A helical minibinder against a Paraburkholderia biotin/lipoyl-binding protein

We start with a three-helix binder of 77 residues, lying along a helical stretch of its target, a biotin/lipoyl-binding protein from an unclassified Paraburkholderia (possibly just one domain of it).

Target sequence: VNGNVVQITPQVTGTVVSVNADDTQTVKSGDPLVMLDPADSRIALQQAEANLGQTVRQVRGLFADDSQYEAQVAVRRADLSRAQDDLRRRMLVAQTGAVSQEEISHARDAEKSAEAALEAAQQQLAANQALTA

Starting design: ESFEEEIEEFRRILRELVEEFKKRSGDSEISAIIEKLAKDFEELLRLAKGSDDEEASKILTKLANILELLISLISSS

Backbone model:
Amino acid sequence: VNGNVVQITPQVTGTVVSVNADDTQTVKSGDPLVMLDPADSRIALQQAEANLGQTVRQVRGLFADDSQYEAQVAVRRADLSRAQDDLRRRMLVAQTGAVSQEEISHARDAEKSAEAALEAAQQQLAANQALTA
Amino acid sequence: ESFEEEIEEFRRILRELVEEFKKRSGDSEISAIIEKLAKDFEELLRLAKGSDDEEASKILTKLANILELLISLISSS
Repeated sequence: VNGNVVQITPQVTGTVVSVNADDTQTVKSGDPLVMLDPADSRIALQQAEANLGQTVRQVRGLFADDSQYEAQVAVRRADLSRAQDDLRRRMLVAQTGAVSQEEISHARDAEKSAEAALEAAQQQLAANQALTA
Repeated sequence: ESFEEEIEEFRRILRELVEEFKKRSGDSEISAIIEKLAKDFEELLRLAKGSDDEEASKILTKLANILELLISLISSS
């Protein structure tokens, strides 16, 4: 499945324009003595450009821009910072007896979850950088 | 200026890019898309080879821009 990169020997075989009333002069060879119909050549070019454009967009999508992953890291870092602040506030209030141990444990679990999400986002960014480097 | 030399240079660059993309990807679906990219690019090279100088220059300019994009996708740090 790797041979198509260097296999460019097939030449365009287009419909040759006949002298006005022709449906019998279609030529299917790569013979360089045959001039391509200008209208058929323009259509073939437009198709090839559209096909390549679509495929290029697919490749760009597969190798996503680092900025998308950087944004995810930033979001997760903000989430972690918020969870850390929430845990700290609850621990301070716990000194007064106004916050249950269940609330502290829940906040601690949320902080740990946010930390794991940040690490996962950082790993995704690193993997994409290695893929696009 | 020789478009044949430029066409062969683009073909060489494309082959190197395709191999690099395939090496970085272990996914058969992604490899199929990379192969389709190569096929579509080669079709434009073939049309450029069969075109007059003005049309060939236009096609090759578009292909050069695409090669720059592909190189940038690989070269991102």

The binder's second and third helices make most of the contact. At one end, its F21, I30 and I34 gather around the target's F63. In the middle, its L37, L44 and I66 cover target L52, V56 and their neighbours, while its K36 and D40 hydrogen-bond to target T55. Further along, its L47 rests on target L45, and its K62 forms a salt bridge with target E49.

All structures and outcomes here are model predictions, and experiments might tell a different story. Each round changes the current best design, which we call the parent.

Round 1. We substitute D to W at position 40, and the design ranks far worse. The aspartate lies against the target's N51 and L52 and hydrogen-bonds to its T55. With tryptophan, the model cannot place the binder reliably. Perhaps this arrangement has no room for the ring, or cannot spare the bond. We keep the starting design.

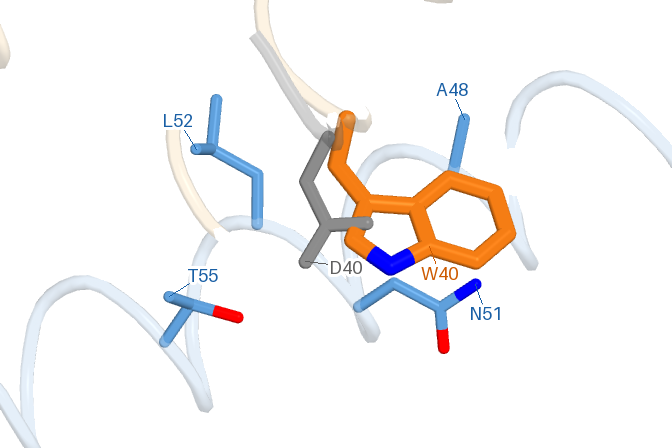
D to W at position 40, with the variant laid onto the earlier pose near target N51, L52 and T55; old side chains are gray, new ones orange and target residues blue. The close-ups each come from a single predicted structure, whose polar contacts are dashed; the text follows the consensus of the predictions, so the two can differ.

Round 2. Four substitutions come together: D to N at position 27, E to R at 29, I to F at 34 and L to M at 69. Predicted affinity increases. The binder resettles, with F34 against target V59 and L62 where isoleucine met F63. Binder M69 reaches target V56 as well as R60, and binder L73 picks up target F63, though some hydrophobic contacts lapse elsewhere. Neither N27 nor R29 holds a steady contact. Larger nonpolar side chains may cover this surface better, but we cannot credit any one substitution. All four enter the new parent.

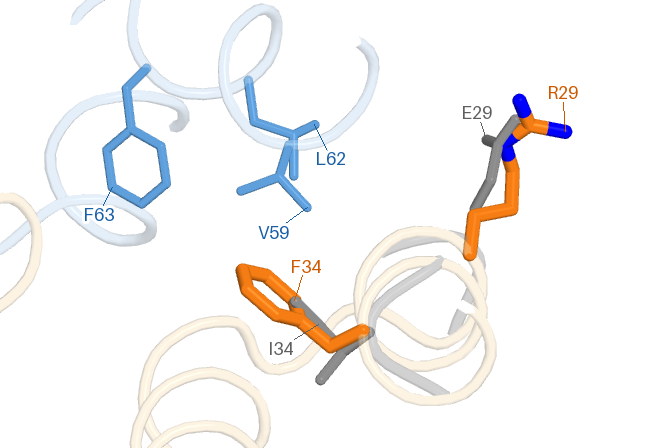
I to F at position 34 and E to R at 29, with the old binder laid onto the new pose near target V59, L62 and F63.

Round 3. With S to L at position 77, the ranking is about the same. The serine has no lasting contact, whereas leucine reaches the target's F63. A contact at the very end of the chain may be too mobile to add much. The parent stays.

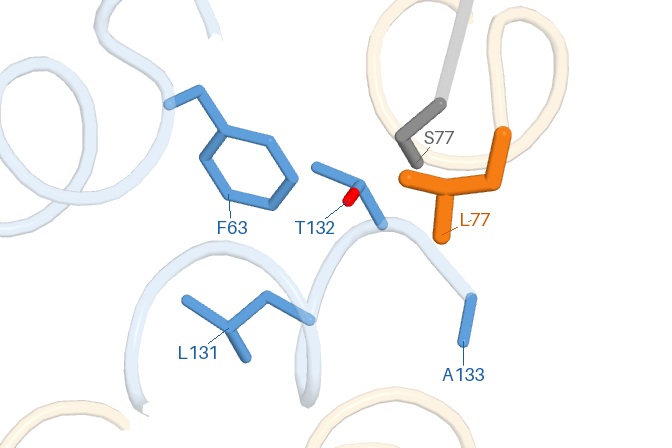
S to L at position 77, beside target F63 and L131.

Round 4. We try D to W at position 40 on this newer parent, and predicted affinity is essentially unchanged. Tryptophan gives up the hydrogen bond to target T55 but lies across target A48, N51 and L52, and binder L37 gains target L52. Added nonpolar contact plausibly offsets the lost bond. Set beside round 1, this shows how much a substitution depends on its background. We retain aspartate.

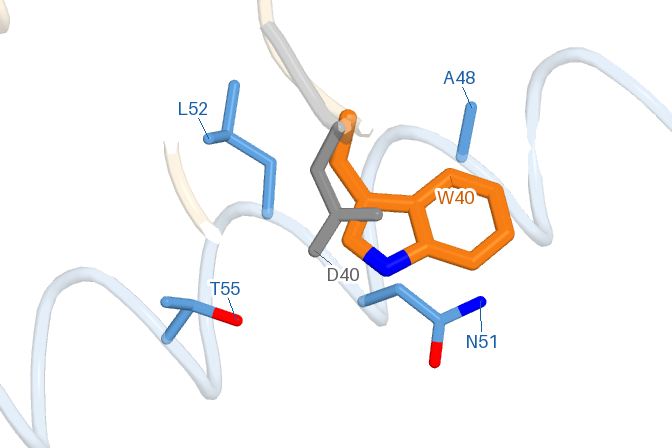
D to W at position 40, with the old binder laid onto the new pose near target A48, N51, L52 and T55.

Round 5. Next come R to Y at position 24, F to Y at 34, S to G at 51 and E to S at 55. By the model, this variant is far less likely to bind, and its placement is uncertain. In the parent, F34 sits on target V59 and L62, and E55 on target L45. A hydroxyl on that greasy patch could be costly, but the other substitutions may share the blame. None is kept.

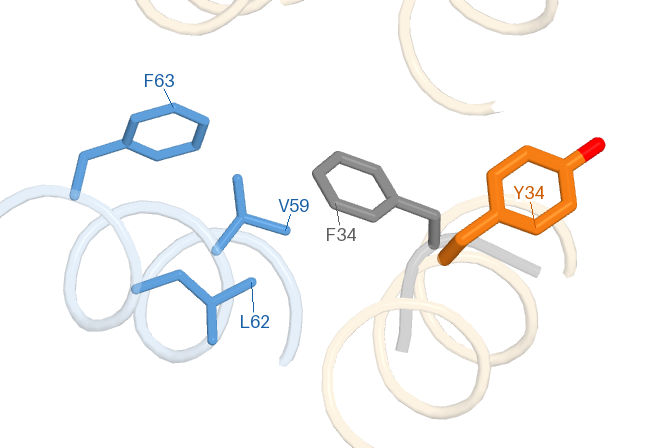
F to Y at position 34, with the variant laid onto the earlier pose near target V59, L62 and F63.

Round 6. The substitutions are E to S at position 6, I to S at 13, I to M at 30 and L to T at 37. Predicted affinity decreases sharply, and no dependable complex emerges. The parent's I30 meets target L62 and L131, its L37 meets target T55, and its I13 meets target I8. Trading two of these hydrophobic residues for small polar ones could weaken the interface or the binder's fold. We discard the set.

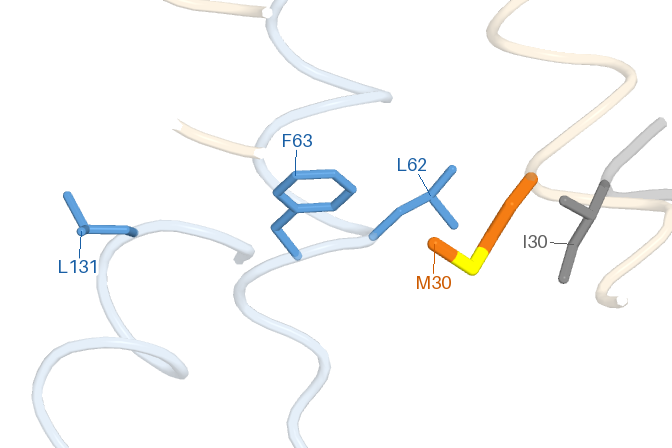
I to M at position 30, beside target L62, F63 and L131.

Round 7. D to F at position 52 leaves the ranking about level. Neither side chain holds on to the target from this binder loop, so the ring seems to have no partner. Binder L67 gains target I8 as the complex adjusts, without evident benefit, and the parent stands.

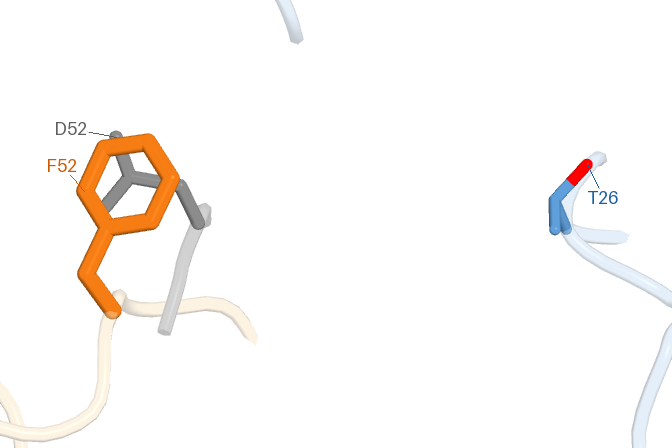
D to F at position 52, near target T26.

Round 8. L to H at position 47 is expected neither to help nor to hurt. Histidine keeps the leucine's contact with target L45 and adds target A44. This edge of the site appears to tolerate a more polar residue, but we stay with leucine.

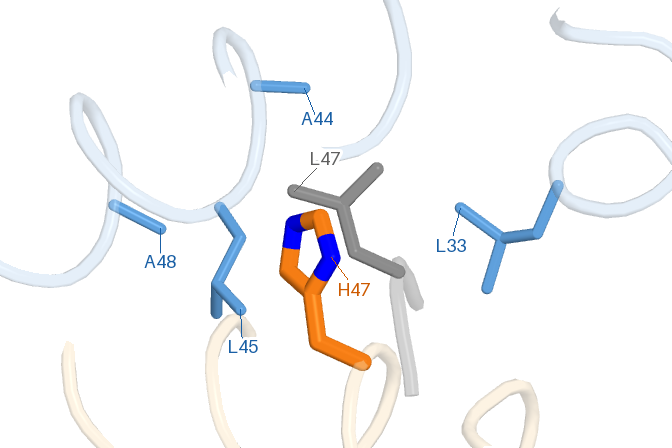
L to H at position 47, beside target A44, L45 and A48.

Round 9. We combine R to L at position 24, L to A at 37, D to N at 40 and S to P at 77. The design ranks far worse, with no trustworthy placement. Alanine strips away most of a side chain that meets target T55, and asparagine alters the one hydrogen-bonded to it. Since position 40 accepts tryptophan in this parent, and round 6 also shortens L37, suspicion falls on position 37, though nothing isolates it. The parent is unchanged.

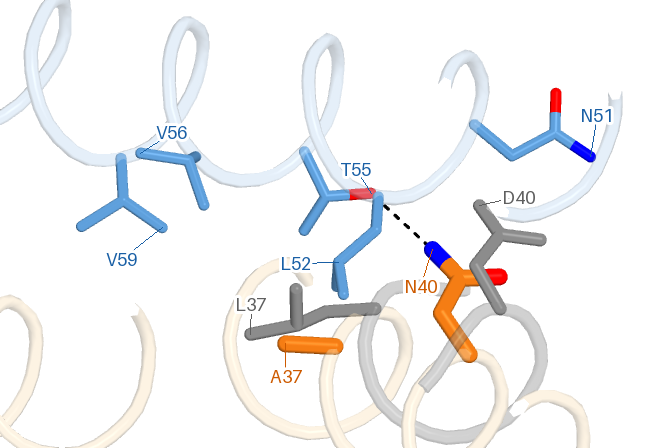
D to N at position 40 and L to A at 37, near target N51, L52, T55 and V56.

Round 10. Here we have F to H at position 10, I to R at 30, K to E at 49 and D to E at 53. Predicted affinity holds about steady. Of the new residues, only R30 engages the target. It keeps the contact with L62, exchanges L131 for Q129, and adds a salt bridge to D66 and a hydrogen bond to T132. Meanwhile binder E55 and I66 lose target L45 and V56, respectively, so gains and losses may cancel. Nothing carries forward.

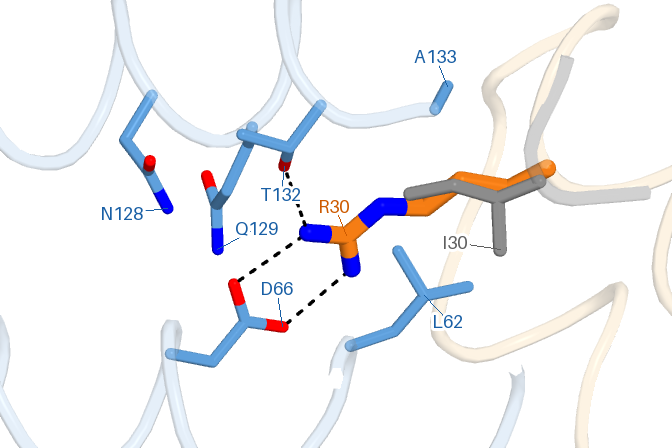
I to R at position 30, with the old binder laid onto the new pose near target L62, D66, Q129 and T132.

Round 11. We make E to D at position 1, E to V at 6, G to S at 50 and E to T at 68, and the design ranks much as before. None of the old residues has a steady contact. Now S50 grazes target V34 and M35, T68 grazes target V16 and N20, and the binder's first helix finds contacts outside the main site. These seem to add little, and we keep the parent.

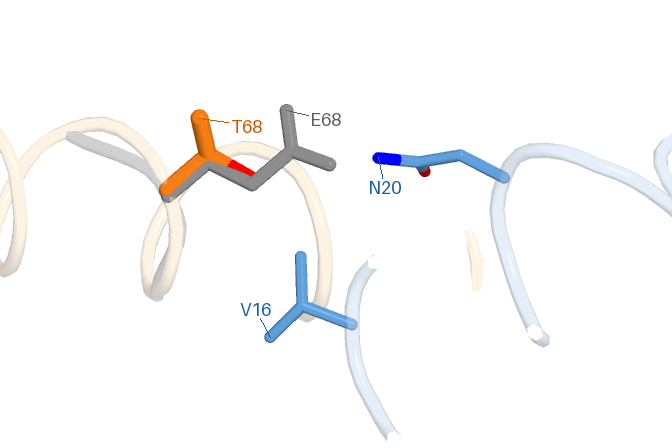
E to T at position 68, with the old binder laid onto the new pose near target V16 and N20.

Round 12. The set is F to L at position 41, L to Y at 44, L to V at 60 and L to I at 70. It is expected to hurt badly, and the model finds no convincing fit. The parent's L44 nestles among target A48, E49 and L52, where tyrosine may be too bulky. The other three positions have little or no target contact, but changing them could disturb the binder's core. All are dropped.

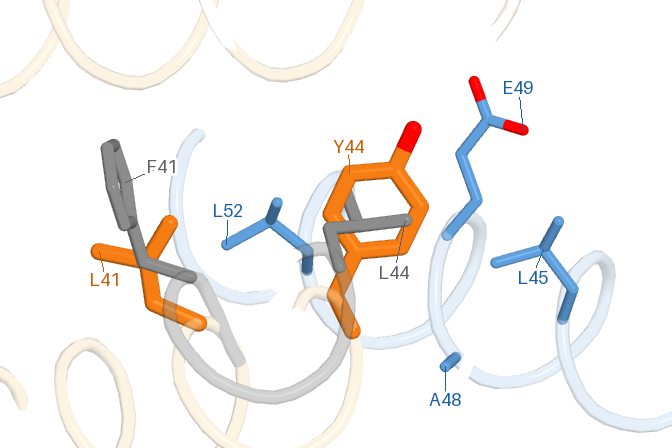
L to Y at position 44 and F to L at 41, near target A48, E49 and L52.

Round 13. With M to N at position 69 alone, the design is less likely to bind, by the model. Methionine spans target V56 and R60, while asparagine only brushes R60, and binder I66 also loses target V56. The position seems to need a longer, nonpolar side chain, able to lie along the arginine's hydrocarbon stem. Methionine stays.

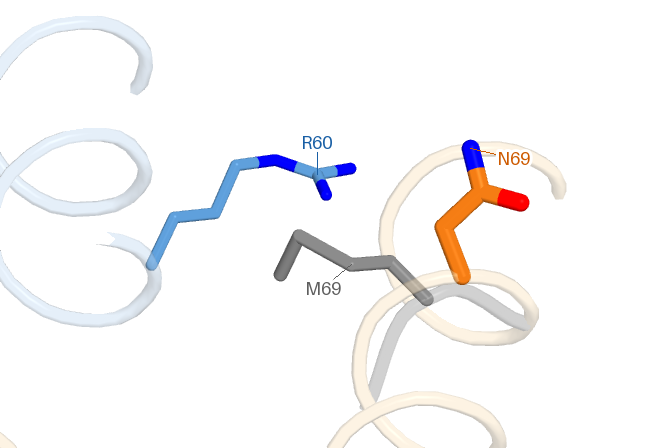
M to N at position 69, with the old binder laid onto the new pose near target R60.

Round 14. We substitute E to P at position 16, E to A at 20, R to H at 24 and F to D at 34. Predicted affinity decreases steeply, and the binder's position becomes unclear. Aspartate puts a charge where phenylalanine covers target V59 and L62, and proline is liable to break the binder's first helix. Either could account for the result, and the parent remains.

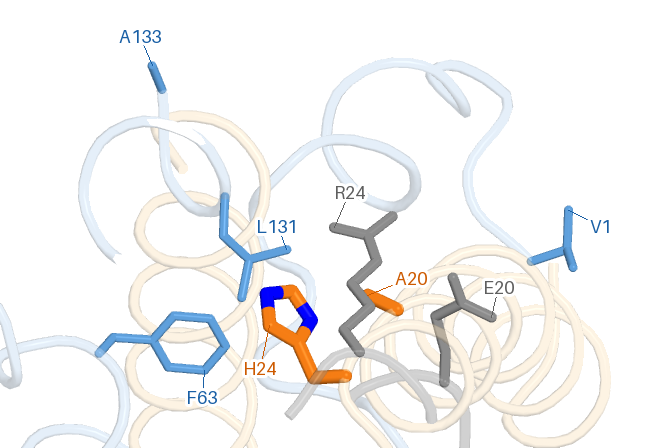
R to H at position 24 and E to A at 20, near target F63, L131 and A133.

Round 15. I to A at position 33 ranks better. Isoleucine only skims target T55, Q58, V59 and L62, whereas alanine sits against Q58. As the binder resettles, its N27 hydrogen-bonds to target D66 and contacts target Q129, and its S28 forms a backbone hydrogen bond with that Q129. Binder M69 lets go of target V56. The smaller side chain probably lets this end of the helix move in and make polar contacts. This is our new parent.

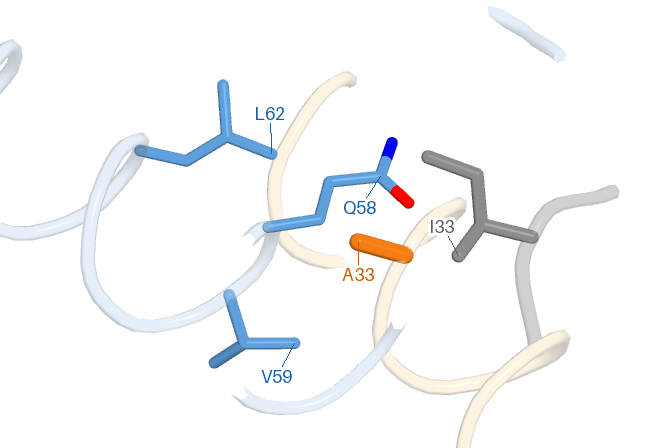
I to A at position 33, beside target Q58, V59 and L62.

Round 16. Together, R to A at position 29, D to S at 40, L to M at 47 and K to M at 62 are expected to hurt. Alanine loses the arginine's hydrogen bonds to target N128, serine loses the bond to target T55, and M62 touches target E49 without the salt bridge. M47 spreads over target A44, L45 and A48, apparently too little to compensate. The polar losses may add up, though we cannot separate them. We keep the parent.

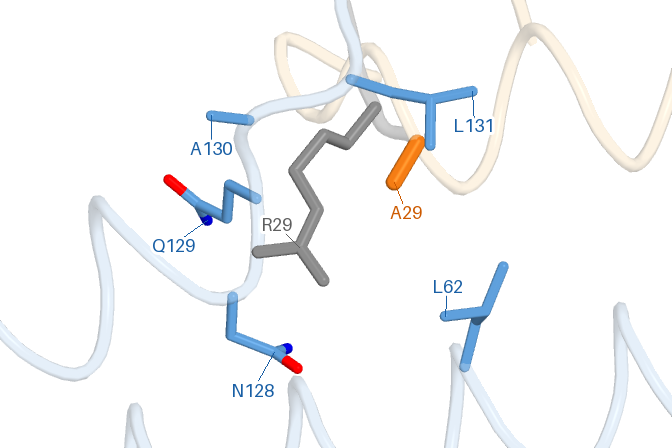
R to A at position 29, beside target L62, N128, Q129 and L131.

Round 17. After N to T at position 27, the design is far less likely to bind, by the model. Asparagine hydrogen-bonds to target D66 and touches Q129, while threonine makes only a backbone bond to target A133. Binder S28 and R29 lose their backbone bonds to target Q129 too. The asparagine seems to hold this whole turn in register, and we retain it.

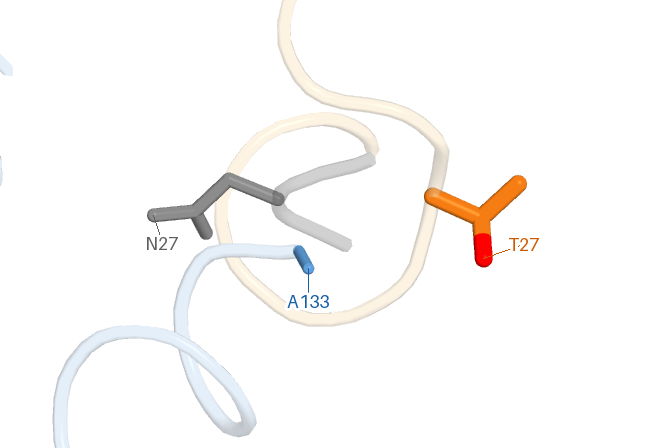
N to T at position 27, with the old binder laid onto the new pose near target A133.

Round 18. F to S at position 34 decreases predicted affinity. In this parent, phenylalanine covers target V59 and F63, whereas serine hardly reaches V59. Binder L37 and I66 also slip off target V56. A small polar residue presumably leaves this hydrophobic patch underfilled, so phenylalanine stays.

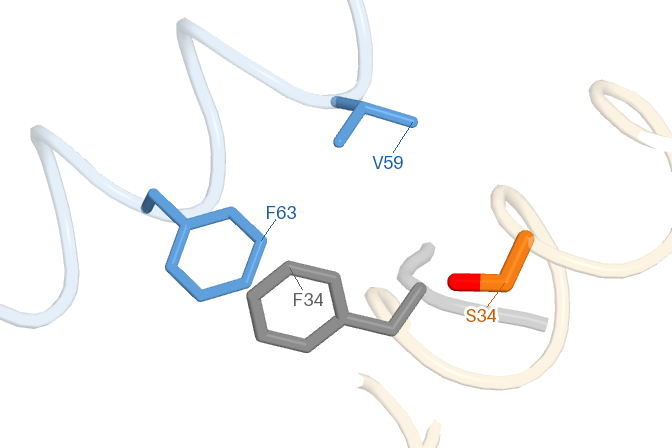
F to S at position 34, beside target V59 and F63.

The best design overall is the parent from round 15, carrying N27, R29, A33, F34 and M69. It ranks far better than the start, and the model is confident in its interface.

Final design: ESFEEEIEEFRRILRELVEEFKKRSGNSRISAAFEKLAKDFEELLRLAKGSDDEEASKILTKLANILEMLISLISSS

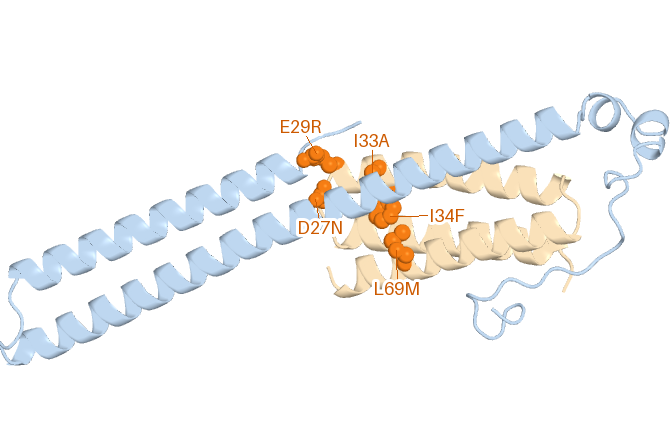
The whole final complex, with the target pale blue, the binder pale orange and the side chains that differ from the start as orange spheres.

So what does this target want? The predictions favor hydrophobic cover along its helix: a large nonpolar residue such as phenylalanine at binder position 34 for target V59 and F63, and a long one at 69 for target R60. Binder L37, L44 and I66 fill the middle over target L52 and V56, although the evidence for the two leucines comes from combined substitutions and position 66 is untested.

They also favor a small residue at binder position 33, facing target Q58, and with it asparagine at 27, which bonds to target D66 and appears to secure the backbone pairing with target Q129. The binder's R29, D40 and K62 supply polar links to target N128, T55 and E49 that look worth keeping as a group.

The predictions argue against small polar residues at binder positions 34 and 69, against threonine at 27 and, more tentatively, against shortening L37 or enlarging L44. Tryptophan at 40 is neutral at best, and extra hydrophobic bulk in the loop at 52 or the tail at 77 brings no predicted gain.